# A minibinder against a Microvirga NtrC family response regulator, edit by edit

The starting design is a 73-residue minibinder that sets its first and third helices against a largely helical face of its target, a DNA-binding NtrC family response regulator from Microvirga. All structures and binding effects described here are computed estimates, and experiments would be needed to confirm them.

Target sequence: MTVLVVEDQILVRIFAADFLEDAGFKVFEAAKADEALTALQARPDIQAIVTDVEMPGSMNGFELARAVHEQWPGVQVIVTSGRKHPGLEELPDAIPFLAKPYMPETVVNLIRQMATPQVVEAPASVGFA

Starting design: SYGANDGKYPSIATLREFLETLARKYARTDPRRHAQVQDLRRRFAVAERTGDDDELMRISDEAQAIVLDARAD

The predicted pose of the binder on its target:
Amino acid sequence: MTVLVVEDQILVRIFAADFLEDAGFKVFEAAKADEALTALQARPDIQAIVTDVEMPGSMNGFELARAVHEQWPGVQVIVTSGRKHPGLEELPDAIPFLAKPYMPETVVNLIRQMATPQVVEAPASVGFA
Amino acid sequence: SYGANDGKYPSIATLREFLETLARKYARTDPRRHAQVQDLRRRFAVAERTGDDDELMRISDEAQAIVLDARAD
């Protein structure tokens, strides 16, 4: 499974990438939103993106998460931030948010859960034939 | 000062968790890098307590170097 990590702080980025690689993911990195969009356009094998909110450049992580959700609906999106933001509750329900510092295992578990065919979190909510 | 450079360095809390996680990761797999991380953790405890921002920046840079060196392996 291929994951894109979008984070402008090199230490945080390489830490996340290293942990995800150890968990068995193929990992690409981007320092800002335009690099992330370029990677998504070039690499159709990217299945998930983990993006920080606080990024310099033309687009912050909320804007990136929305763009990915709209333009690549098959790509799973996780948003991370070191502080609370007024727009967090405006994210689509499919885009989880993780406050920093987060446990690396939480990110791995979310990506694996999101990559599993959509089994609803509560069995009572799904009426399959 | 530490953390004043608009995202160049992680928060103190993030750096603390990062060093702790690296120590656990290397404890059984890489004794040499584990010893380096443990030295950083000791220095971090002092720097955090004394507000030594220059040392916190050095610790962050050295942690980065350890991870980058490990990924080059």

On the binder's first helix, Phe18 rests against target Leu11 and Phe15, Thr21 also meets target Phe15, and Glu17 lies against Pro101 in a target loop. From the third helix, Gln64, Val67 and Leu68 gather around target Ile14, with Gln64 also reaching target Ile10.

Charged pairs border this hydrophobic patch: binder Lys25 with target Asp18 and Asp22, and binder Arg71 with target Glu21 and Glu29. In the binder's opening loop, Pro10 touches target Leu11, and Gly7 makes a backbone hydrogen bond to target Gln9. Each variant is made from, and compared with, the best design so far, called the reference.

## Proline in place of Arg71

Proline in place of Arg71, near the end of the binder's third helix, is computed to be unfavorable. The arginine forms salt bridges with target Glu21 and Glu29, whereas the variant cannot be placed reliably on the target. Proline removes the charge and tends to disrupt helices, and either could contribute.

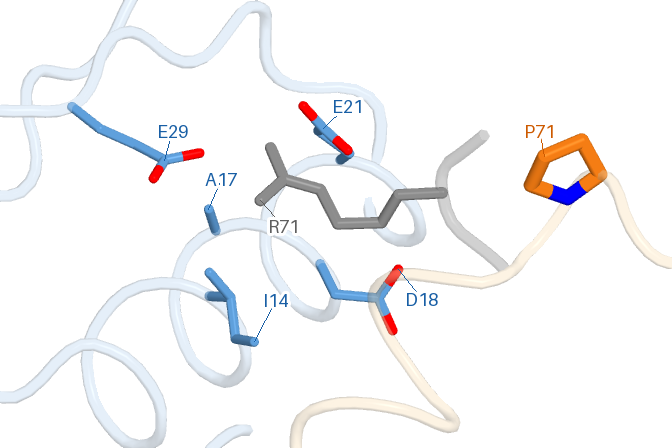
Proline (orange) in place of binder Arg71 (gray), overlaid on the reference pose, with target Ile14, Ala17, Asp18, Glu21 and Glu29 in blue. Throughout, dashed lines are the polar contacts of just the one model drawn; a bond that most other predictions lack is treated as absent in the text.

## Leucine in place of Pro10

With leucine in place of Pro10 in the binder's loop, predicted affinity decreases. Proline sits against target Leu11, but the variant's binding geometry is uncertain. Since leucine is also nonpolar, the loss may reflect the ring's compact shape or its restraint on the backbone.

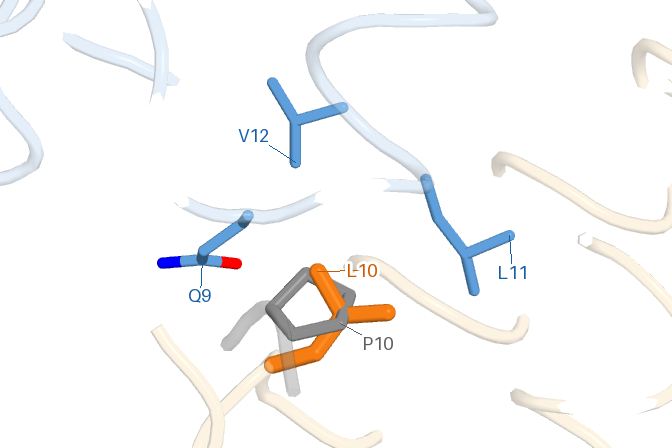
Leucine in place of binder Pro10, with target Gln9, Leu11 and Val12.

## Tyrosine in place of Gln64

Tyrosine in place of Gln64, on the binder's third helix, leaves the prediction essentially unchanged. The ring keeps glutamine's contacts with target Ile10 and Ile14 and adds Leu11. Touching more of the patch brings no evident benefit here, and glutamine stays.

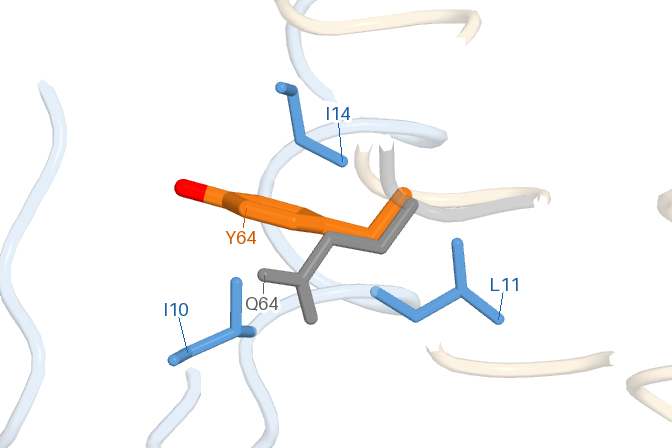
Tyrosine in place of binder Gln64, with target Ile10, Leu11 and Ile14.

## Tyrosine in place of Arg71

Tyrosine in place of binder Arg71 is predicted to destabilize the complex. No dependable pose emerges, and a neutral ring cannot reproduce the salt bridges to target Glu21 and Glu29. Tyrosine fits a helix far more easily than proline, so their shared result suggests that the positive charge matters.

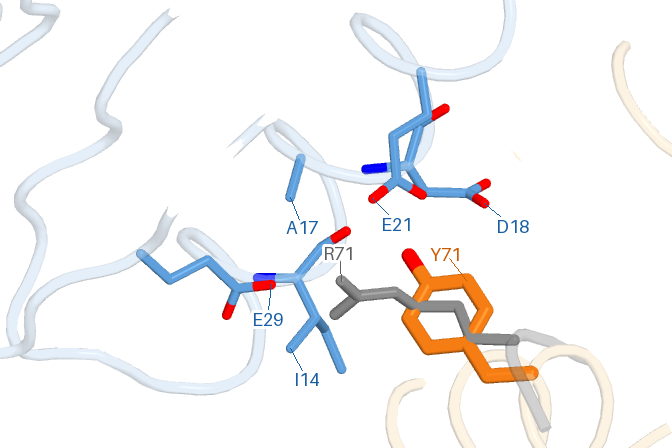
Tyrosine in place of binder Arg71, overlaid on the reference pose, with target residues including Ile14, Glu21 and Glu29.

## Leucine in place of Glu17

Leucine in place of Glu17, on the binder's first helix, comes out far ahead in the prediction. Glutamate meets only target Pro101, while leucine lies against both Pro101 and Met103. These side chains are nonpolar, so leucine probably buries them without the cost of stripping water from a carboxylate. This variant becomes the reference.

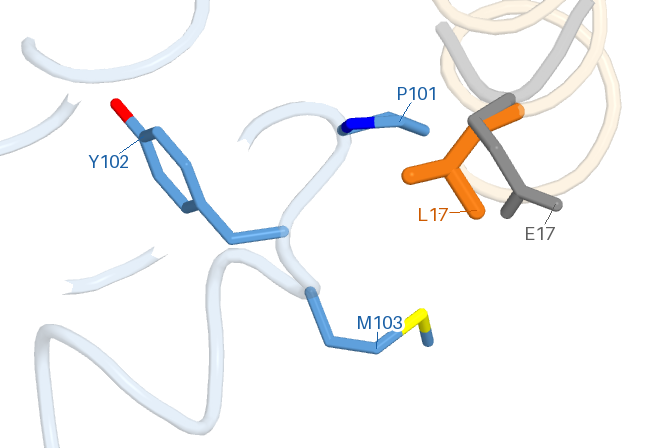
Leucine in place of binder Glu17, with target Pro101, Tyr102 and Met103.

## Glutamate in place of Gly7

Predicted affinity holds steady with glutamate in place of Gly7 in the binder's loop. In the current reference, glycine only grazes target Gln9, and glutamate brushes target Asp8, Gln9, Ile10 and Pro56 just as lightly. Such glancing contacts seem to contribute little, and the edit is set aside.

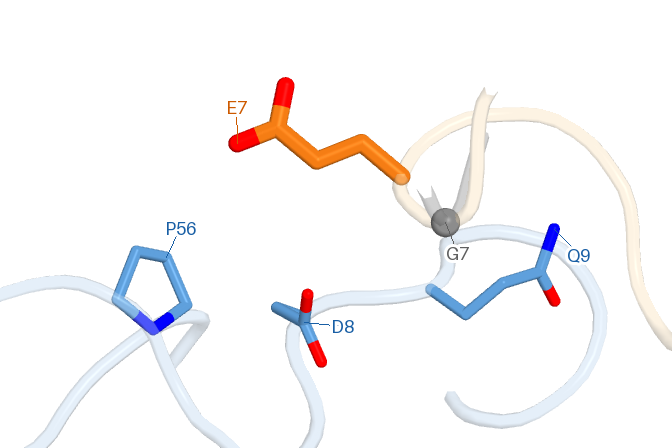
Glutamate in place of binder Gly7, with target Asp8, Gln9 and Pro56.

## Aspartate in place of Leu17

Aspartate in place of binder Leu17 is computed to be strongly unfavorable. Leucine covers target Pro101 and Met103, while the variant has no well-defined placement. A short, charged side chain is presumably a poor partner for that nonpolar surface, in keeping with leucine's advantage over glutamate.

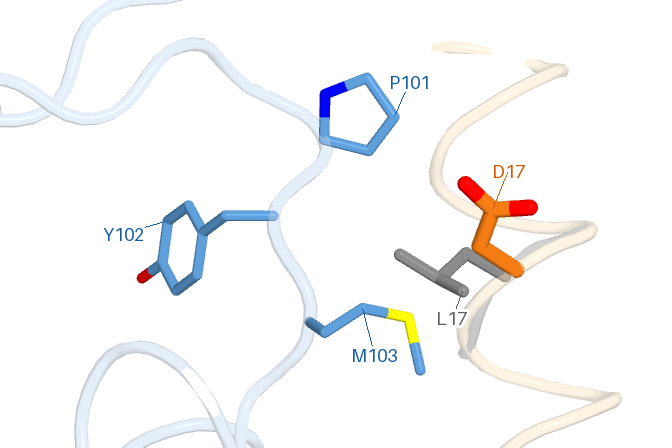
Aspartate in place of binder Leu17, overlaid on the reference pose, with target Pro101, Tyr102 and Met103.

## Leucine in place of Val67

Leucine in place of Val67, on the binder's third helix, is predicted to stabilize the complex. Valine contacts target Ile14 and Asp18, and the longer leucine keeps these while extending to Phe15. It likely fills the space against the target helix more completely, and its greater helix propensity may help. Leu67 joins Leu17 in the reference.

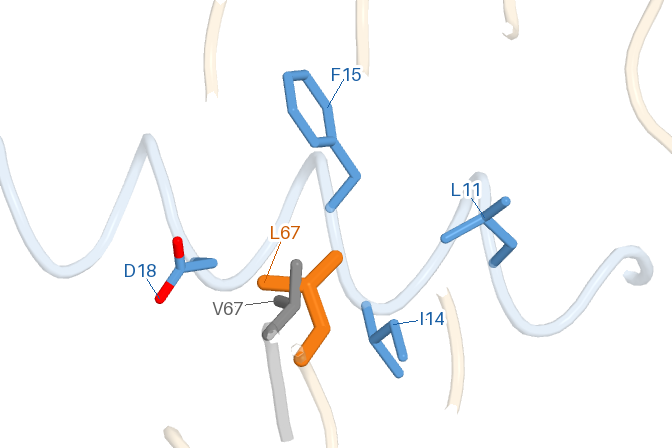
Leucine in place of binder Val67, with target Leu11, Ile14, Phe15 and Asp18.

## Arginine in place of Lys25

Arginine in place of Lys25, on the binder's first helix, comes out behind in the prediction. It preserves the salt bridges to target Asp18 and Asp22 and adds packing against Phe19 and Asp22, so the contacts do not explain the loss. Lysine is retained.

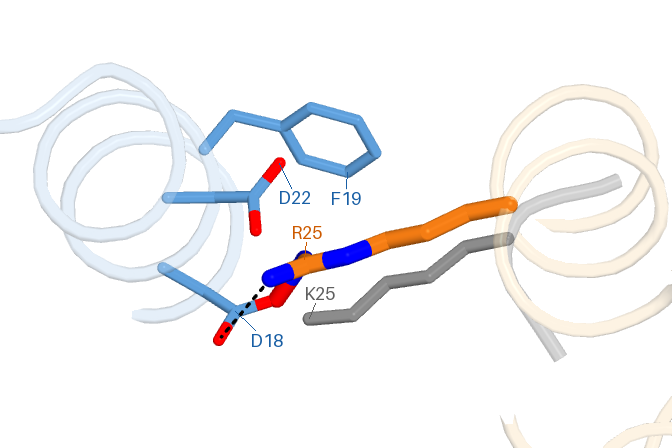
Arginine in place of binder Lys25, with target Asp18, Phe19 and Asp22.

## Phenylalanine in place of Leu22

With phenylalanine in place of Leu22 on the binder's first helix, predicted affinity decreases sharply. Either side chain touches target Phe15, and the variant also gains a backbone hydrogen bond between binder Lys8 and target Gln9. Nothing in these contacts accounts for the drop, though the rigid ring may be too bulky for the space leucine occupies.

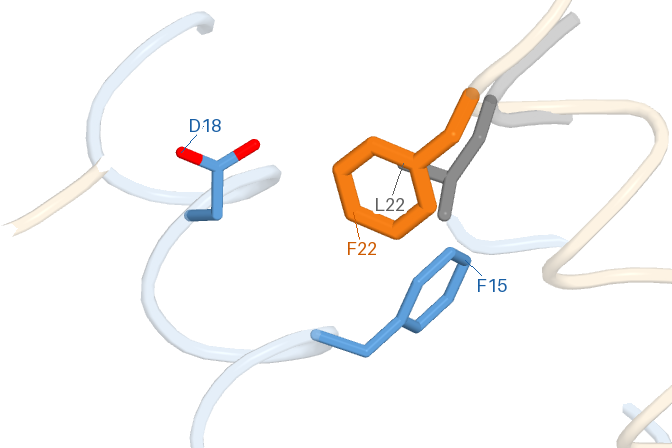
Phenylalanine in place of binder Leu22, with target Phe15 and Asp18.

## Alanine in place of Lys8

Alanine in place of Lys8, in the binder's loop, is computed to be roughly neutral. Lysine skims target Gln9, while alanine makes a backbone hydrogen bond to it. The long side chain appears dispensable, but its removal offers no clear gain, and the reference stands.

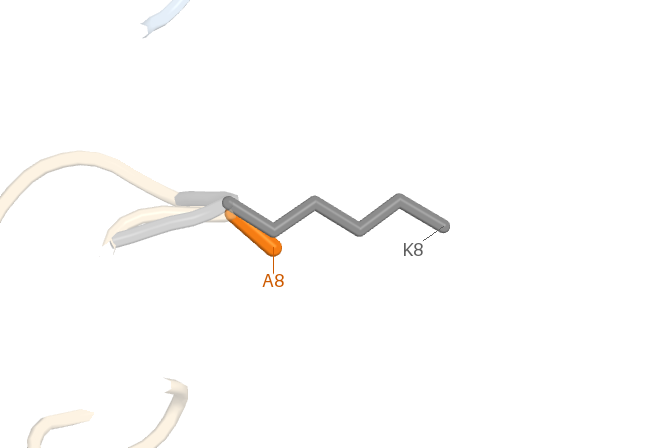
Alanine in place of binder Lys8, with no target residue near enough to be drawn.

## Alanine in place of Gly7

Alanine in place of binder Gly7 comes out level in the prediction. Both residues make only faint contact with target Asp8 and Gln9. Together with the glutamate result, this suggests a tolerant position at the rim of the interface. Glycine stays.

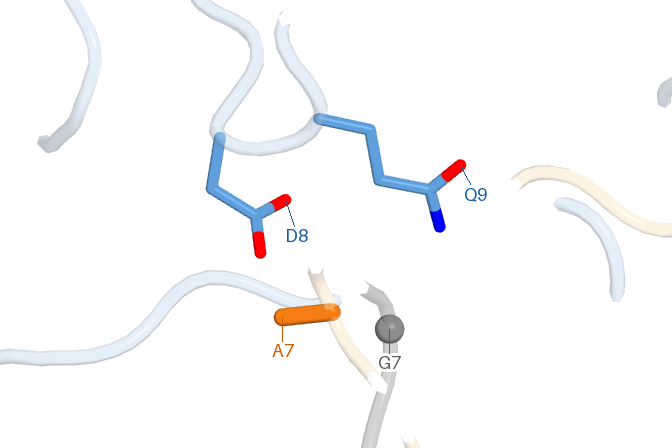
Alanine in place of binder Gly7, with target Asp8 and Gln9.

## Aspartate in place of Leu17, with Leu67 present

Aspartate in place of binder Leu17, now in the reference carrying Leu67, is predicted to destabilize the complex severely. Leucine's contacts with target Pro101 and Met103 disappear, and aspartate finds no consistent partner. Binder Ala13 also loses target Pro101, while binder Gln64 shifts from target Leu11 to Ile14. The acid seems to loosen this stretch of the first helix from the target loop.

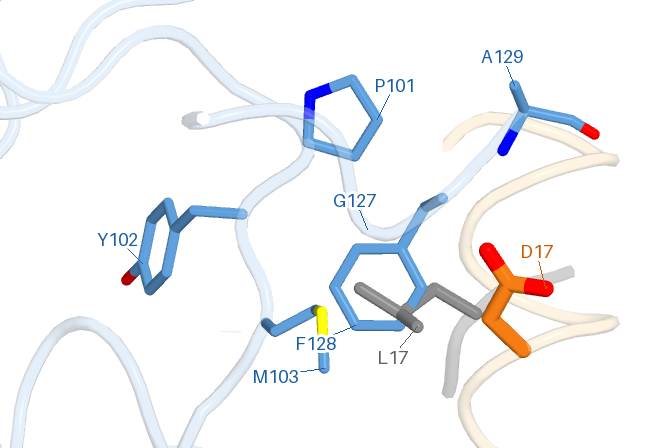
Aspartate in place of binder Leu17, with target Pro101, Tyr102, Met103 and Gly127 to Ala129.

## Isoleucine in place of Phe18

Predicted affinity increases with isoleucine in place of Phe18 on the binder's first helix. Phenylalanine touches target Leu11, Val12 and Phe15, and isoleucine keeps only Leu11 and Phe15. Elsewhere, binder Arg71 gives up its salt bridge to target Glu21 and settles against target Ile14. The contacts alone do not explain the gain, but a smaller hydrophobic side chain may let the helices seat more comfortably. Ile18 is carried forward in the reference.

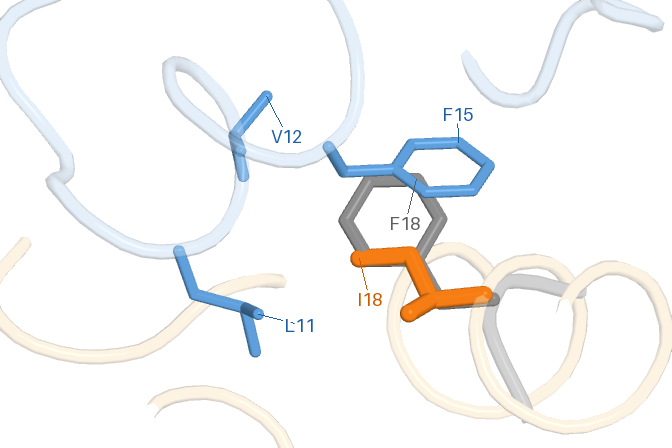
Isoleucine in place of binder Phe18, with target Leu11, Val12 and Phe15.

## Asparagine in place of Ile18

Asparagine in place of binder Ile18 is computed to be unfavorable. It still meets target Phe15 but loses Leu11, and binder Leu67 parts from target Asp18. Smaller size is evidently not enough: a polar amide is probably ill suited to this hydrophobic part of the target helix.

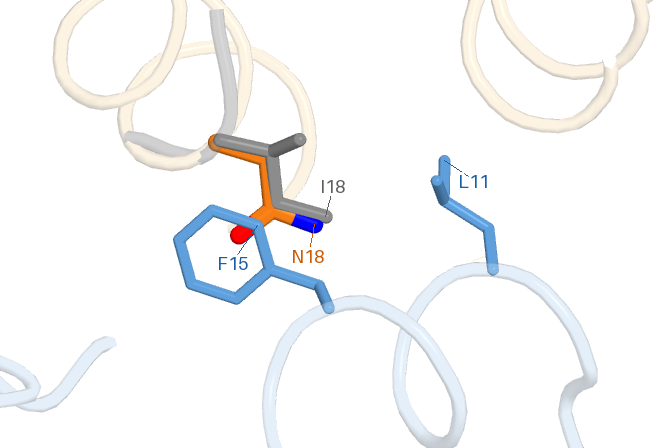
Asparagine in place of binder Ile18, with target Leu11 and Phe15.

## Isoleucine in place of Gln64

Isoleucine in place of binder Gln64 makes no appreciable difference to predicted affinity. Glutamine here contacts target Ile10 and Leu11, and isoleucine adds Ile14. As with tyrosine, wider hydrophobic contact from this position goes unrewarded, so the edit is not kept.

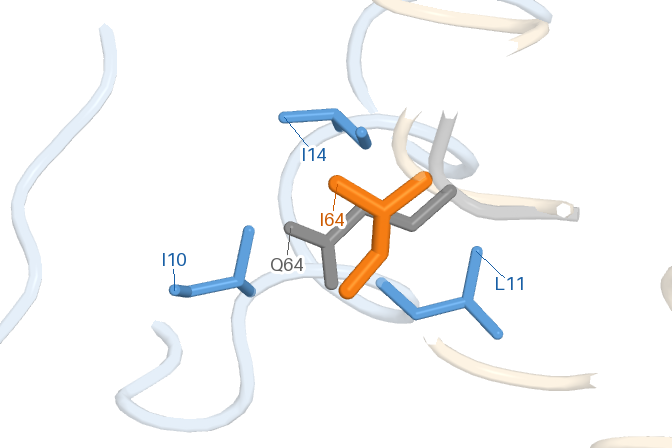
Isoleucine in place of binder Gln64, with target Ile10, Leu11 and Ile14.

## Leucine in place of Ala63

Leucine in place of Ala63, on the binder's third helix, roughly ties with the reference in the prediction. Both side chains touch target Leu11. Binder Arg71 regains its salt bridge to target Glu21 and leaves target Ile14, which hints that its alternative arrangements are of similar worth. Alanine remains.

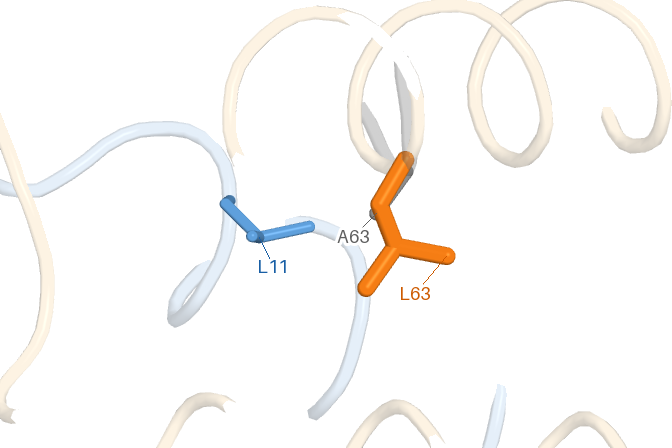
Leucine in place of binder Ala63, with target Leu11.

## Leucine in place of Ala13

With leucine in place of Ala13 on the binder's first helix, the complex is predicted to be about as stable as before. Alanine already reaches target Pro101, and the larger side chain finds no further partner. The reference is unchanged.

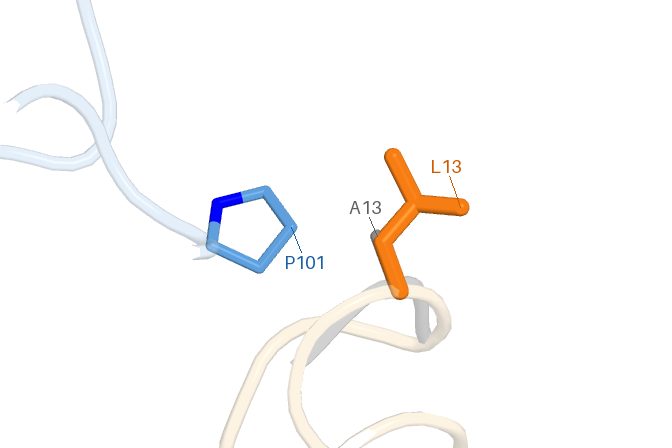
Leucine in place of binder Ala13, with target Pro101.

## The design with Leu17, Ile18 and Leu67

The best design of the series carries leucine in place of Glu17, isoleucine in place of Phe18 and leucine in place of Val67. It comes out far ahead of the starting design in the prediction, and its interface is modelled with confidence.

Final design: SYGANDGKYPSIATLRLILETLARKYARTDPRRHAQVQDLRRRFAVAERTGDDDELMRISDEAQAILLDARAD

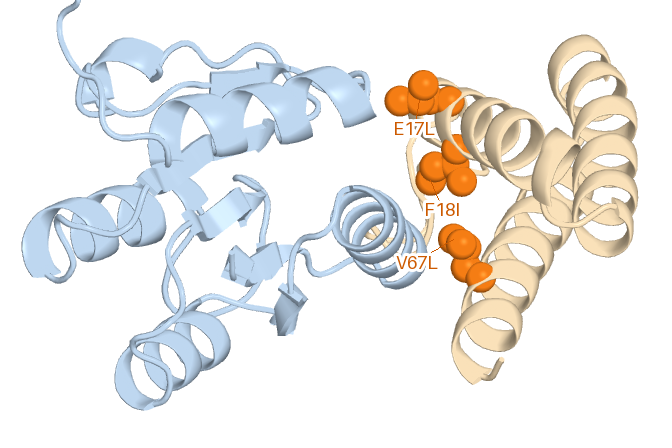
The whole final complex, with the target in pale blue, the binder in pale orange and the side chains that differ from the start as orange spheres.

## What this target wants from a binder

The predictions favor medium-sized aliphatic side chains over the target's hydrophobic surface. The clearest preference is for leucine at binder position 17, against target Pro101 and Met103. Along the target helix, they favor binder Ile18 against target Leu11 and Phe15, binder Leu22 against target Phe15, and binder Leu67 spanning target Ile14 and Phe15. Binder Thr21 and Leu68 also line this patch, though no variant tests them.

At the edges, the predictions favor keeping binder Pro10 against target Leu11 and Val12, and meeting the target's acids with positive charge: binder Lys25 for target Asp18 and Asp22, and binder Arg71 for target Glu29. Binder positions 7, 8, 13, 63 and 64 are indifferent to the edits tried, even those that add contacts.

The binder choices computed to cost most are an acid at position 17 and phenylalanine at 22. The predictions also argue against asparagine or phenylalanine at 18, leucine at 10, arginine at 25, and proline or tyrosine at 71.